# A minibinder on the tryptophan-rich face of molybdopterin converting factor

A tryptophan on a strand near the end of the target chain offered a binder both a broad aromatic ring and groups for hydrogen bonding. It lay among other tryptophans and charged residues on the large subunit of molybdopterin converting factor from Actinomycetota.

Target sequence: MNARGDAPATPKIVSGIESDPLNAAALVDSVRRDDCGGIVVFEGTVRSPNHGHQVLALEYEAWEDRAASQLHRFATEVAIEFDLGAALAVHRVGRVEVGDPAVVIVAVSVHRDAAFQAAAALIDRVKAEGWIWKKELRSDGEIWIEGCD

Starting minibinder, 92 residues: FKEKVKKLLEEIKKLNIDPEVKKAVLELFKKYGELIAKNDKEENKKIEKAFIKAFKKFMDKYASKLTEKQELQINKIPLKLLQAISKHIMNQ

The predicted pose of the binder on its target:
Amino acid sequence: MNARGDAPATPKIVSGIESDPLNAAALVDSVRRDDCGGIVVFEGTVRSPNHGHQVLALEYEAWEDRAASQLHRFATEVAIEFDLGAALAVHRVGRVEVGDPAVVIVAVSVHRDAAFQAAAALIDRVKAEGWIWKKELRSDGEIWIEGCD
Amino acid sequence: FKEKVKKLLEEIKKLNIDPEVKKAVLELFKKYGELIAKNDKEENKKIEKAFIKAFKKFMDKYASKLTEKQELQINKIPLKLLQAISKHIMNQ
Repeated sequence: MNARGDAPATPKIVSGIESDPLNAAALVDSVRRDDCGGIVVFEGTVRSPNHGHQVLALEYEAWEDRAASQLHRFATEVAIEFDLGAALAVHRVGRVEVGDPAVVIVAVSVHRDAAFQAAAALIDRVKAEGWIWKKELRSDGEIWIEGCD
Repeated sequence: FKEKVKKLLEEIKKLNIDPEVKKAVLELFKKYGELIAKNDKEENKKIEKAFIKAFKKFMDKYASKLTEKQELQINKIPLKLLQAISKHIMNQ
């Protein structure tokens, strides 16, 4: 089903690795489209407690060139697969305090169903990639953990 | 800790990658495994940071000799060492 009907002709892709705090509202604004009425936003925020441990902060390390390239690829692939008007995937590195976002995902589509499906697919791909590492800074020590829950 | 490093070295040896790259990553993990094993908690925090920087430099140098799948396989291994280091430091 490749009919152009409701789909925008050229999706906007925004992606990257950021060392500064993420502003989800500003990121959403950067990808809004007048021809798309559905926006789904996912923020992966640092939480405490986590698995029974008091978390003070998370520290993210990345092979930044490869991680940035892969975020762009994932956002592009998802935008094409779901006929999005825009897709955004931005991940923070460095120290992230409890309550702050570590990752922001935005899917922008004509139809809300596609936006929801695309946002879920995009965060799943971001969580599965291996170029971003997470250290949990706990009250009782520091430990590297798998995944981007 | 030393047993975990030994298992990681065995995992690296099984990779089907360029022999020069395999030798380099084995030397990297052996070096930092030995450094962590013989040093105290405060020094090991510094050694952990040095390992991360050295691994990134290793990947920058050798990425052109690896497929994307091989890069992913190799990039999963440092996390296992870092987890072992964190546990070792906590027990010191």

That residue, target Trp144, faced the binder's helices 3 and 4, as did target Trp63, Trp131 and Trp133. Each variant was made by substitutions in the best design so far. All structures and binding effects described here were predicted by computation, and none was measured.

## The tryptophan face and its surroundings

The first variant combined E48D, M59R, A63Q and E71D. Binder Glu48 had touched target Lys135 and Trp144, while the other three lay against target Trp63, with Glu71 also pairing with target Arg66. The variant showed essentially unchanged predicted binding and was set aside. Both aspartates kept the salt bridges. Binder Arg59 paired with target Asp65 but approached the like charge of target Arg66, so gains and losses may have cancelled.

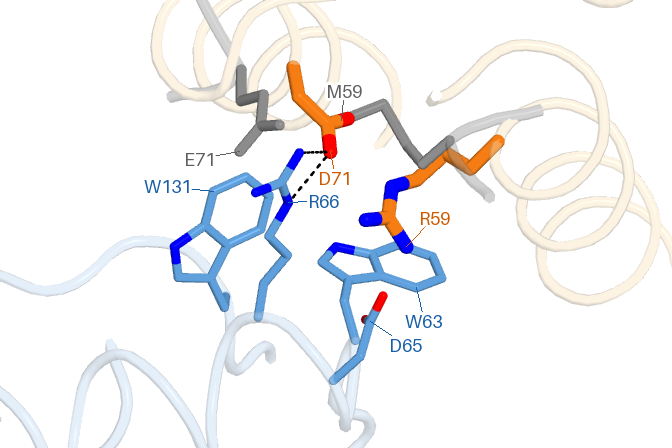
E71D and M59R beside target Trp63, Asp65, Arg66 and Trp131, with old side chains gray, new ones orange and target residues blue. Each close-up shows one of several predicted models, with close polar atoms joined by dashes; the discussion ignores those that don't recur across predictions.

E71F and L79F replaced the helix 4 glutamate paired with target Arg66 and a leucine resting on target Ile145 and Glu146. This form was predicted to grip the target about as tightly and was not kept. Both rings reached further tryptophans, perhaps only repaying the lost salt bridge.

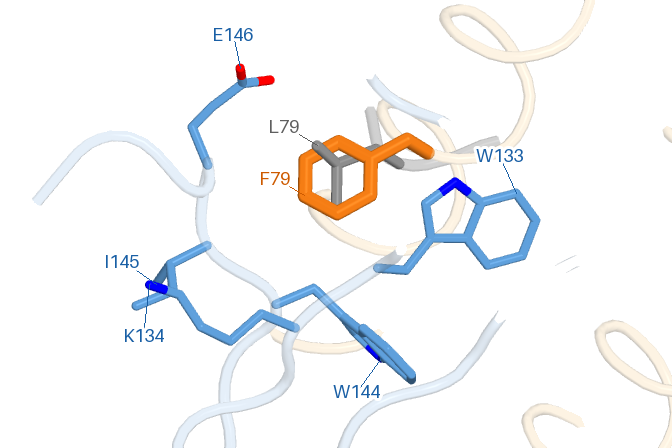
L79F among target Trp133, Trp144, Ile145 and Glu146.

F55W, E71K, N75S and L82K altered the partner of target Arg66 and three residues lying against target Trp133. The variant was predicted to be a far weaker binder than the best design so far, and no reliable complex emerged. Lysines facing an arginine and a nonpolar surface were plausible causes, although neither was tested alone.

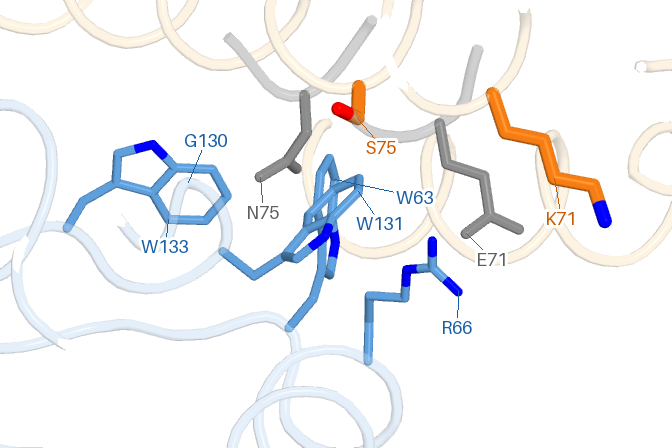
N75S and E71K with target Trp63, Arg66, Gly130, Trp131 and Trp133.

D40N neutralized a binder loop residue that had no lasting contact with the target. So edited, the binder was expected to bind about as strongly, and the change was dropped. The asparagine likewise made no lasting contact.

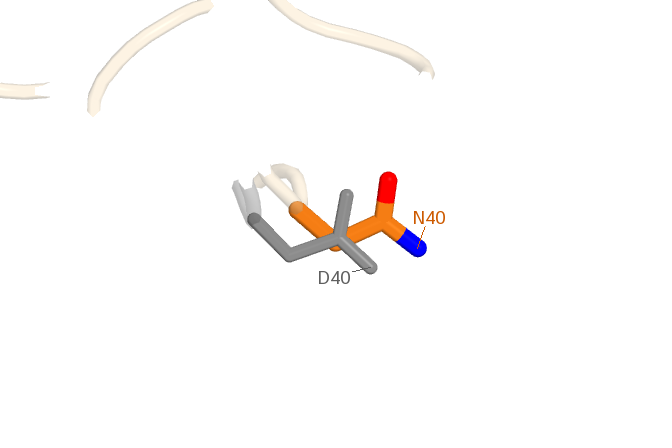
D40N, with no target residue near enough to be drawn.

F55S, K56E, D60H and Q83Y changed residues that met target Trp133, Glu61, Trp63 and Trp144, respectively. Once they were made, the predicted interaction was severely undermined, and the binder could not be placed with confidence. Losing an aromatic ring and setting a glutamate opposite target Glu61 may both have contributed.

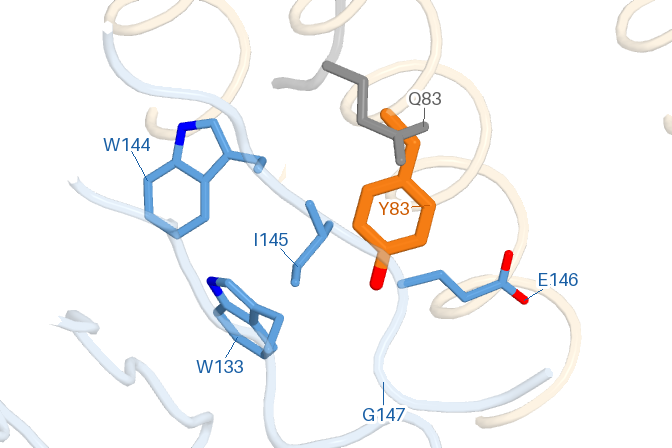
Q83Y near target Trp133, Trp144, Ile145 and Glu146.

## Helix 4 and the Trp144 strand

S86T added a methyl group to a serine lying against target Ile143. The variant showed about the same predicted binding and was not retained. The threonine leaned on target Trp144 instead, apparently an even trade.

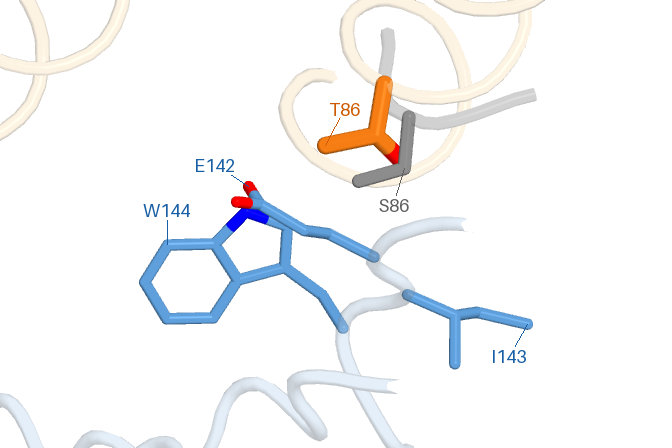
S86T beside target Glu142, Ile143 and Trp144.

Q83M replaced a glutamine that rested on target Trp144 and hydrogen-bonded to its backbone. This form was predicted to grip the target more tightly and became the best design so far. Methionine gave up the hydrogen bond but lay across target Trp144 and Glu146, while binder Leu79 reached target Trp133 and binder Met90 reached target Ile143. Flexible nonpolar packing seemed worth more here than the polar bond.

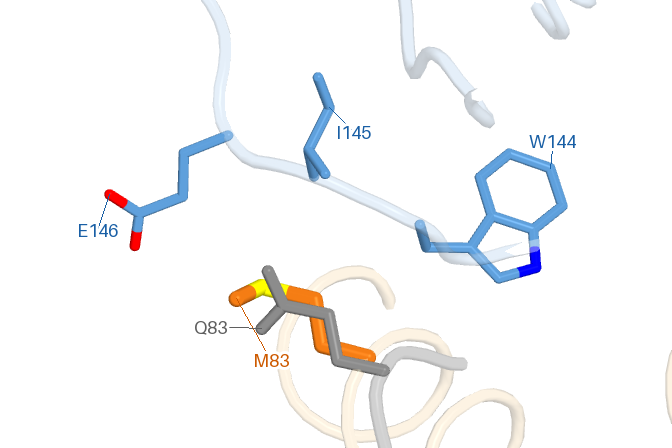
Q83M beside target Trp144, Ile145 and Glu146.

E71D, N75D, P78I and L82F ran along helix 4, whose original residues met target Arg66, Gly130, Trp131, Trp133 and Trp144. The variant was computed to be a far weaker binder, with no dependable arrangement on the target. Aspartate probably could not replace the asparagine's hydrogen bond to the target Gly130 backbone, and the larger side chains may have crowded target Trp133.

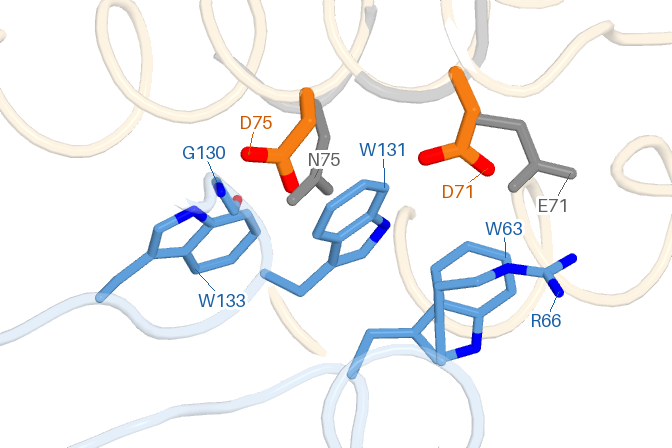
N75D and E71D laid onto the earlier design's pose, with target Trp63, Arg66, Gly130, Trp131 and Trp133.

K56E, E68D, E71L and L82M altered the salt-bridge partners of target Glu61, Arg73 and Arg66, along with the leucine on target Trp133 and Trp144. With these substitutions, the binder was expected to bind far less strongly. No trustworthy complex was obtained, but the charge reversal opposite target Glu61 was again a suspect.

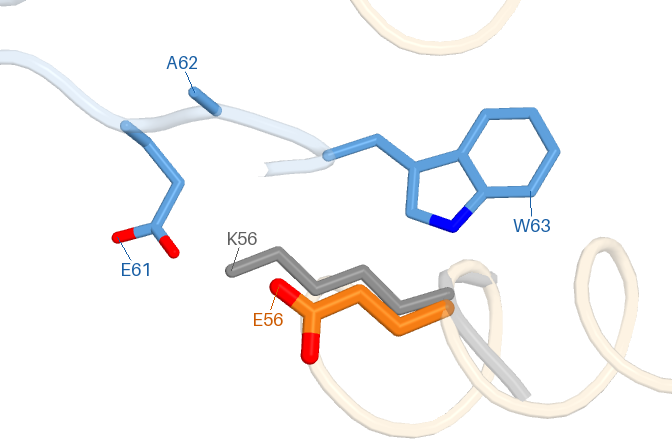
K56E laid onto the earlier design's pose, with target Glu61, Ala62 and Trp63.

A63V, K69E, I74V and M83Q changed an alanine on target Trp63, two residues without steady contacts, and the methionine on target Trp144. Once they were made, the modelled interaction was undermined. Glutamine regained its backbone hydrogen bond, but binder Leu79 and Leu82 left target Trp133. This agreed with a preference for methionine at position 83, though the other substitutions may have mattered.

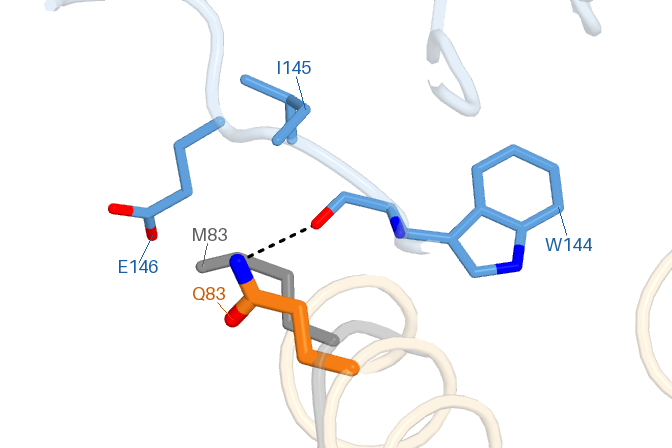
M83Q beside target Trp144, Ile145 and Glu146.

L82Y alone replaced the leucine spanning target Trp133 and Trp144. The variant showed poorer predicted binding. Tyrosine touched the same residues, so the contacts did not explain the loss; its bulk or hydroxyl may have fitted less well.

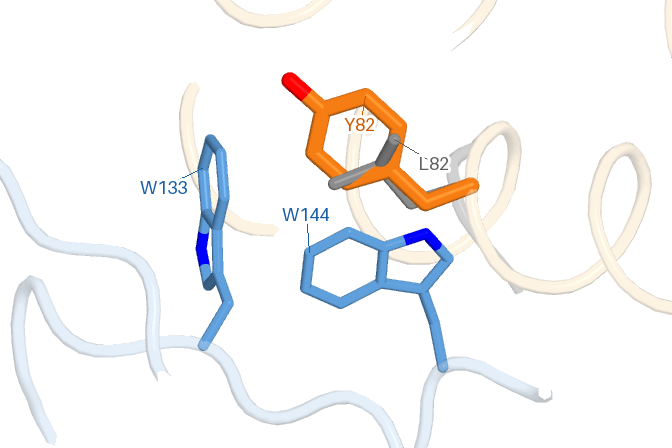
L82Y against target Trp133 and Trp144.

E68N removed a glutamate that hydrogen-bonded to target Gln70 and paired with target Arg73. This form was predicted to hold the target about as tightly and was not adopted. Asparagine kept neither contact, suggesting that these polar bonds added little, as is common where water competes for them.

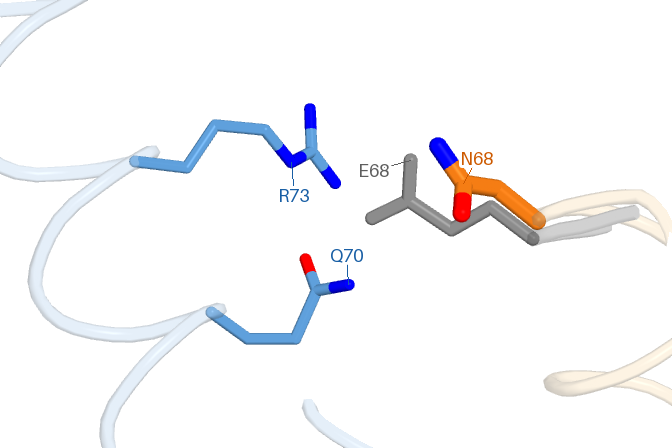
E68N with target Gln70 and Arg73.

L82M and S86N changed the leucine on target Trp133 and Trp144 and a serine that touched target Ile143 and bonded to the Trp144 backbone. The variant was predicted to be a much weaker binder. Methionine kept both tryptophans and asparagine kept the bond, but binder positions 86 and 87 lost target Ile143, and binder Glu48 and Leu79 lost tryptophan packing. The new side chains may have disturbed the seating of the helix.

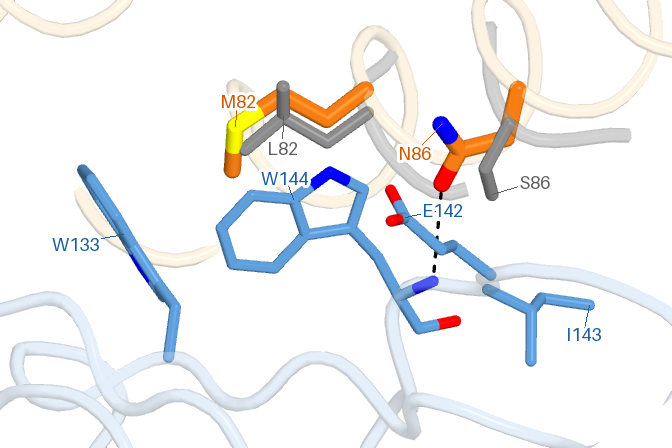
S86N and L82M with target Trp133, Glu142, Ile143 and Trp144.

## Helix 3 and its charged partners

F55L, K56M, M59V and K87F replaced residues touching target Trp133, Glu61, Trp63 and Ile143, respectively. Edited this way, the binder was expected to bind far less strongly. All four still found packing partners, but position 56 lost its salt bridge and its bond to the target Ala62 backbone, and binder Glu48 parted from target Lys135. Nonpolar contact apparently did not compensate.

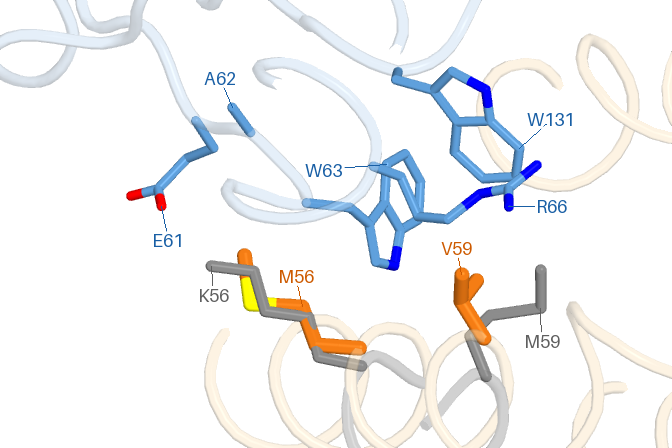
K56M and M59V with target Glu61, Ala62, Trp63, Arg66 and Trp131.

D60S and L81M replaced an aspartate hydrogen-bonded to target Trp63 and a helix 4 leucine with no lasting target contact. Once they were made, the predicted interaction was strengthened, and both were carried forward. Serine only grazed target Trp63 and methionine stayed off the target, so the contacts left the gain unexplained.

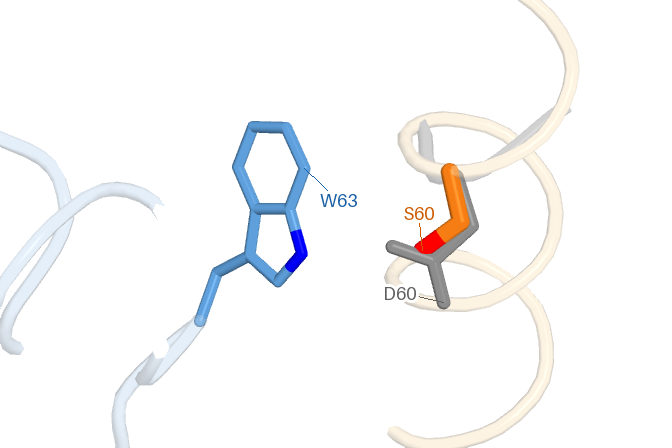
D60S beside target Trp63.

E48A and F55M removed a glutamate bonded to target Lys135 and Trp144 and a ring resting on target Trp131 and Trp133. The variant showed poorer predicted binding. Alanine made no steady contact and methionine merely brushed target Trp63; either loss could have been responsible.

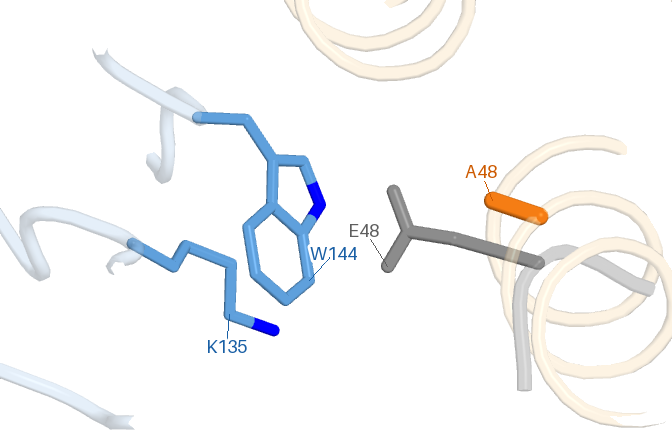
E48A with target Lys135 and Trp144.

## The target loop at Gly130 and Trp131

L9I, E71L, N75A and K76P came together. Binder Glu71 had paired with target Arg66, and binder Asn75 lay against target Gly130 and Trp131; the other two, in helices 1 and 4, had no steady target partners. The variant was predicted to be a stronger binder and became the best design so far. Binder Leu71 settled on target Trp63, Ala75 kept the loop contacts, and Glu68 switched from target Arg73 to Arg66. Gaining nonpolar contact while keeping that arginine paired may have helped, but no substitution was isolated, and E71L had also appeared in a variant that fared far worse.

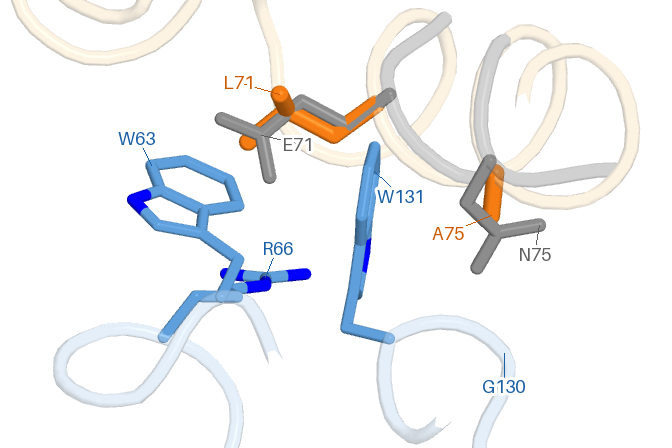
N75A and E71L with target Trp63, Arg66, Gly130 and Trp131.

## The interface as a whole

The best design overall carried L9I, D60S, E71L, N75A, K76P, L81M and Q83M. It was predicted to bind far better than the starting design, with a confidently modelled interface.

Final sequence: FKEKVKKLIEEIKKLNIDPEVKKAVLELFKKYGELIAKNDKEENKKIEKAFIKAFKKFMSKYASKLTEKQLLQIAPIPLKMLMAISKHIMNQ

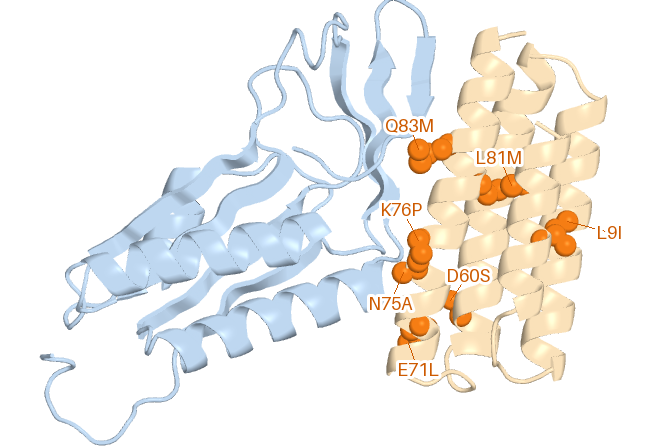
The final complex, with the target pale blue, the binder pale orange and side chains that differ from the start as orange spheres.

The predictions favored nonpolar side chains of moderate size over the target's tryptophans. The clearest evidence, from single substitutions, supported binder Met83 over glutamine on target Trp144, and binder Leu82 over tyrosine on target Trp133 and Trp144. Binder Ile52, Phe55, Met59, Leu71, Pro78 and Leu79 extended this surface, with small residues at 75 and 86, close to the target backbone.

Among charged contacts, the predictions favored keeping binder Glu48 opposite target Lys135 and binder Lys56 opposite target Glu61, although that evidence came from combined substitutions. The original polar bonds at binder positions 60, 68, 71 and 83 appeared dispensable. The changes to avoid were those that recurred in variants predicted to bind worse: replacing Leu82, replacing Phe55, and removing or reversing the charge of Lys56.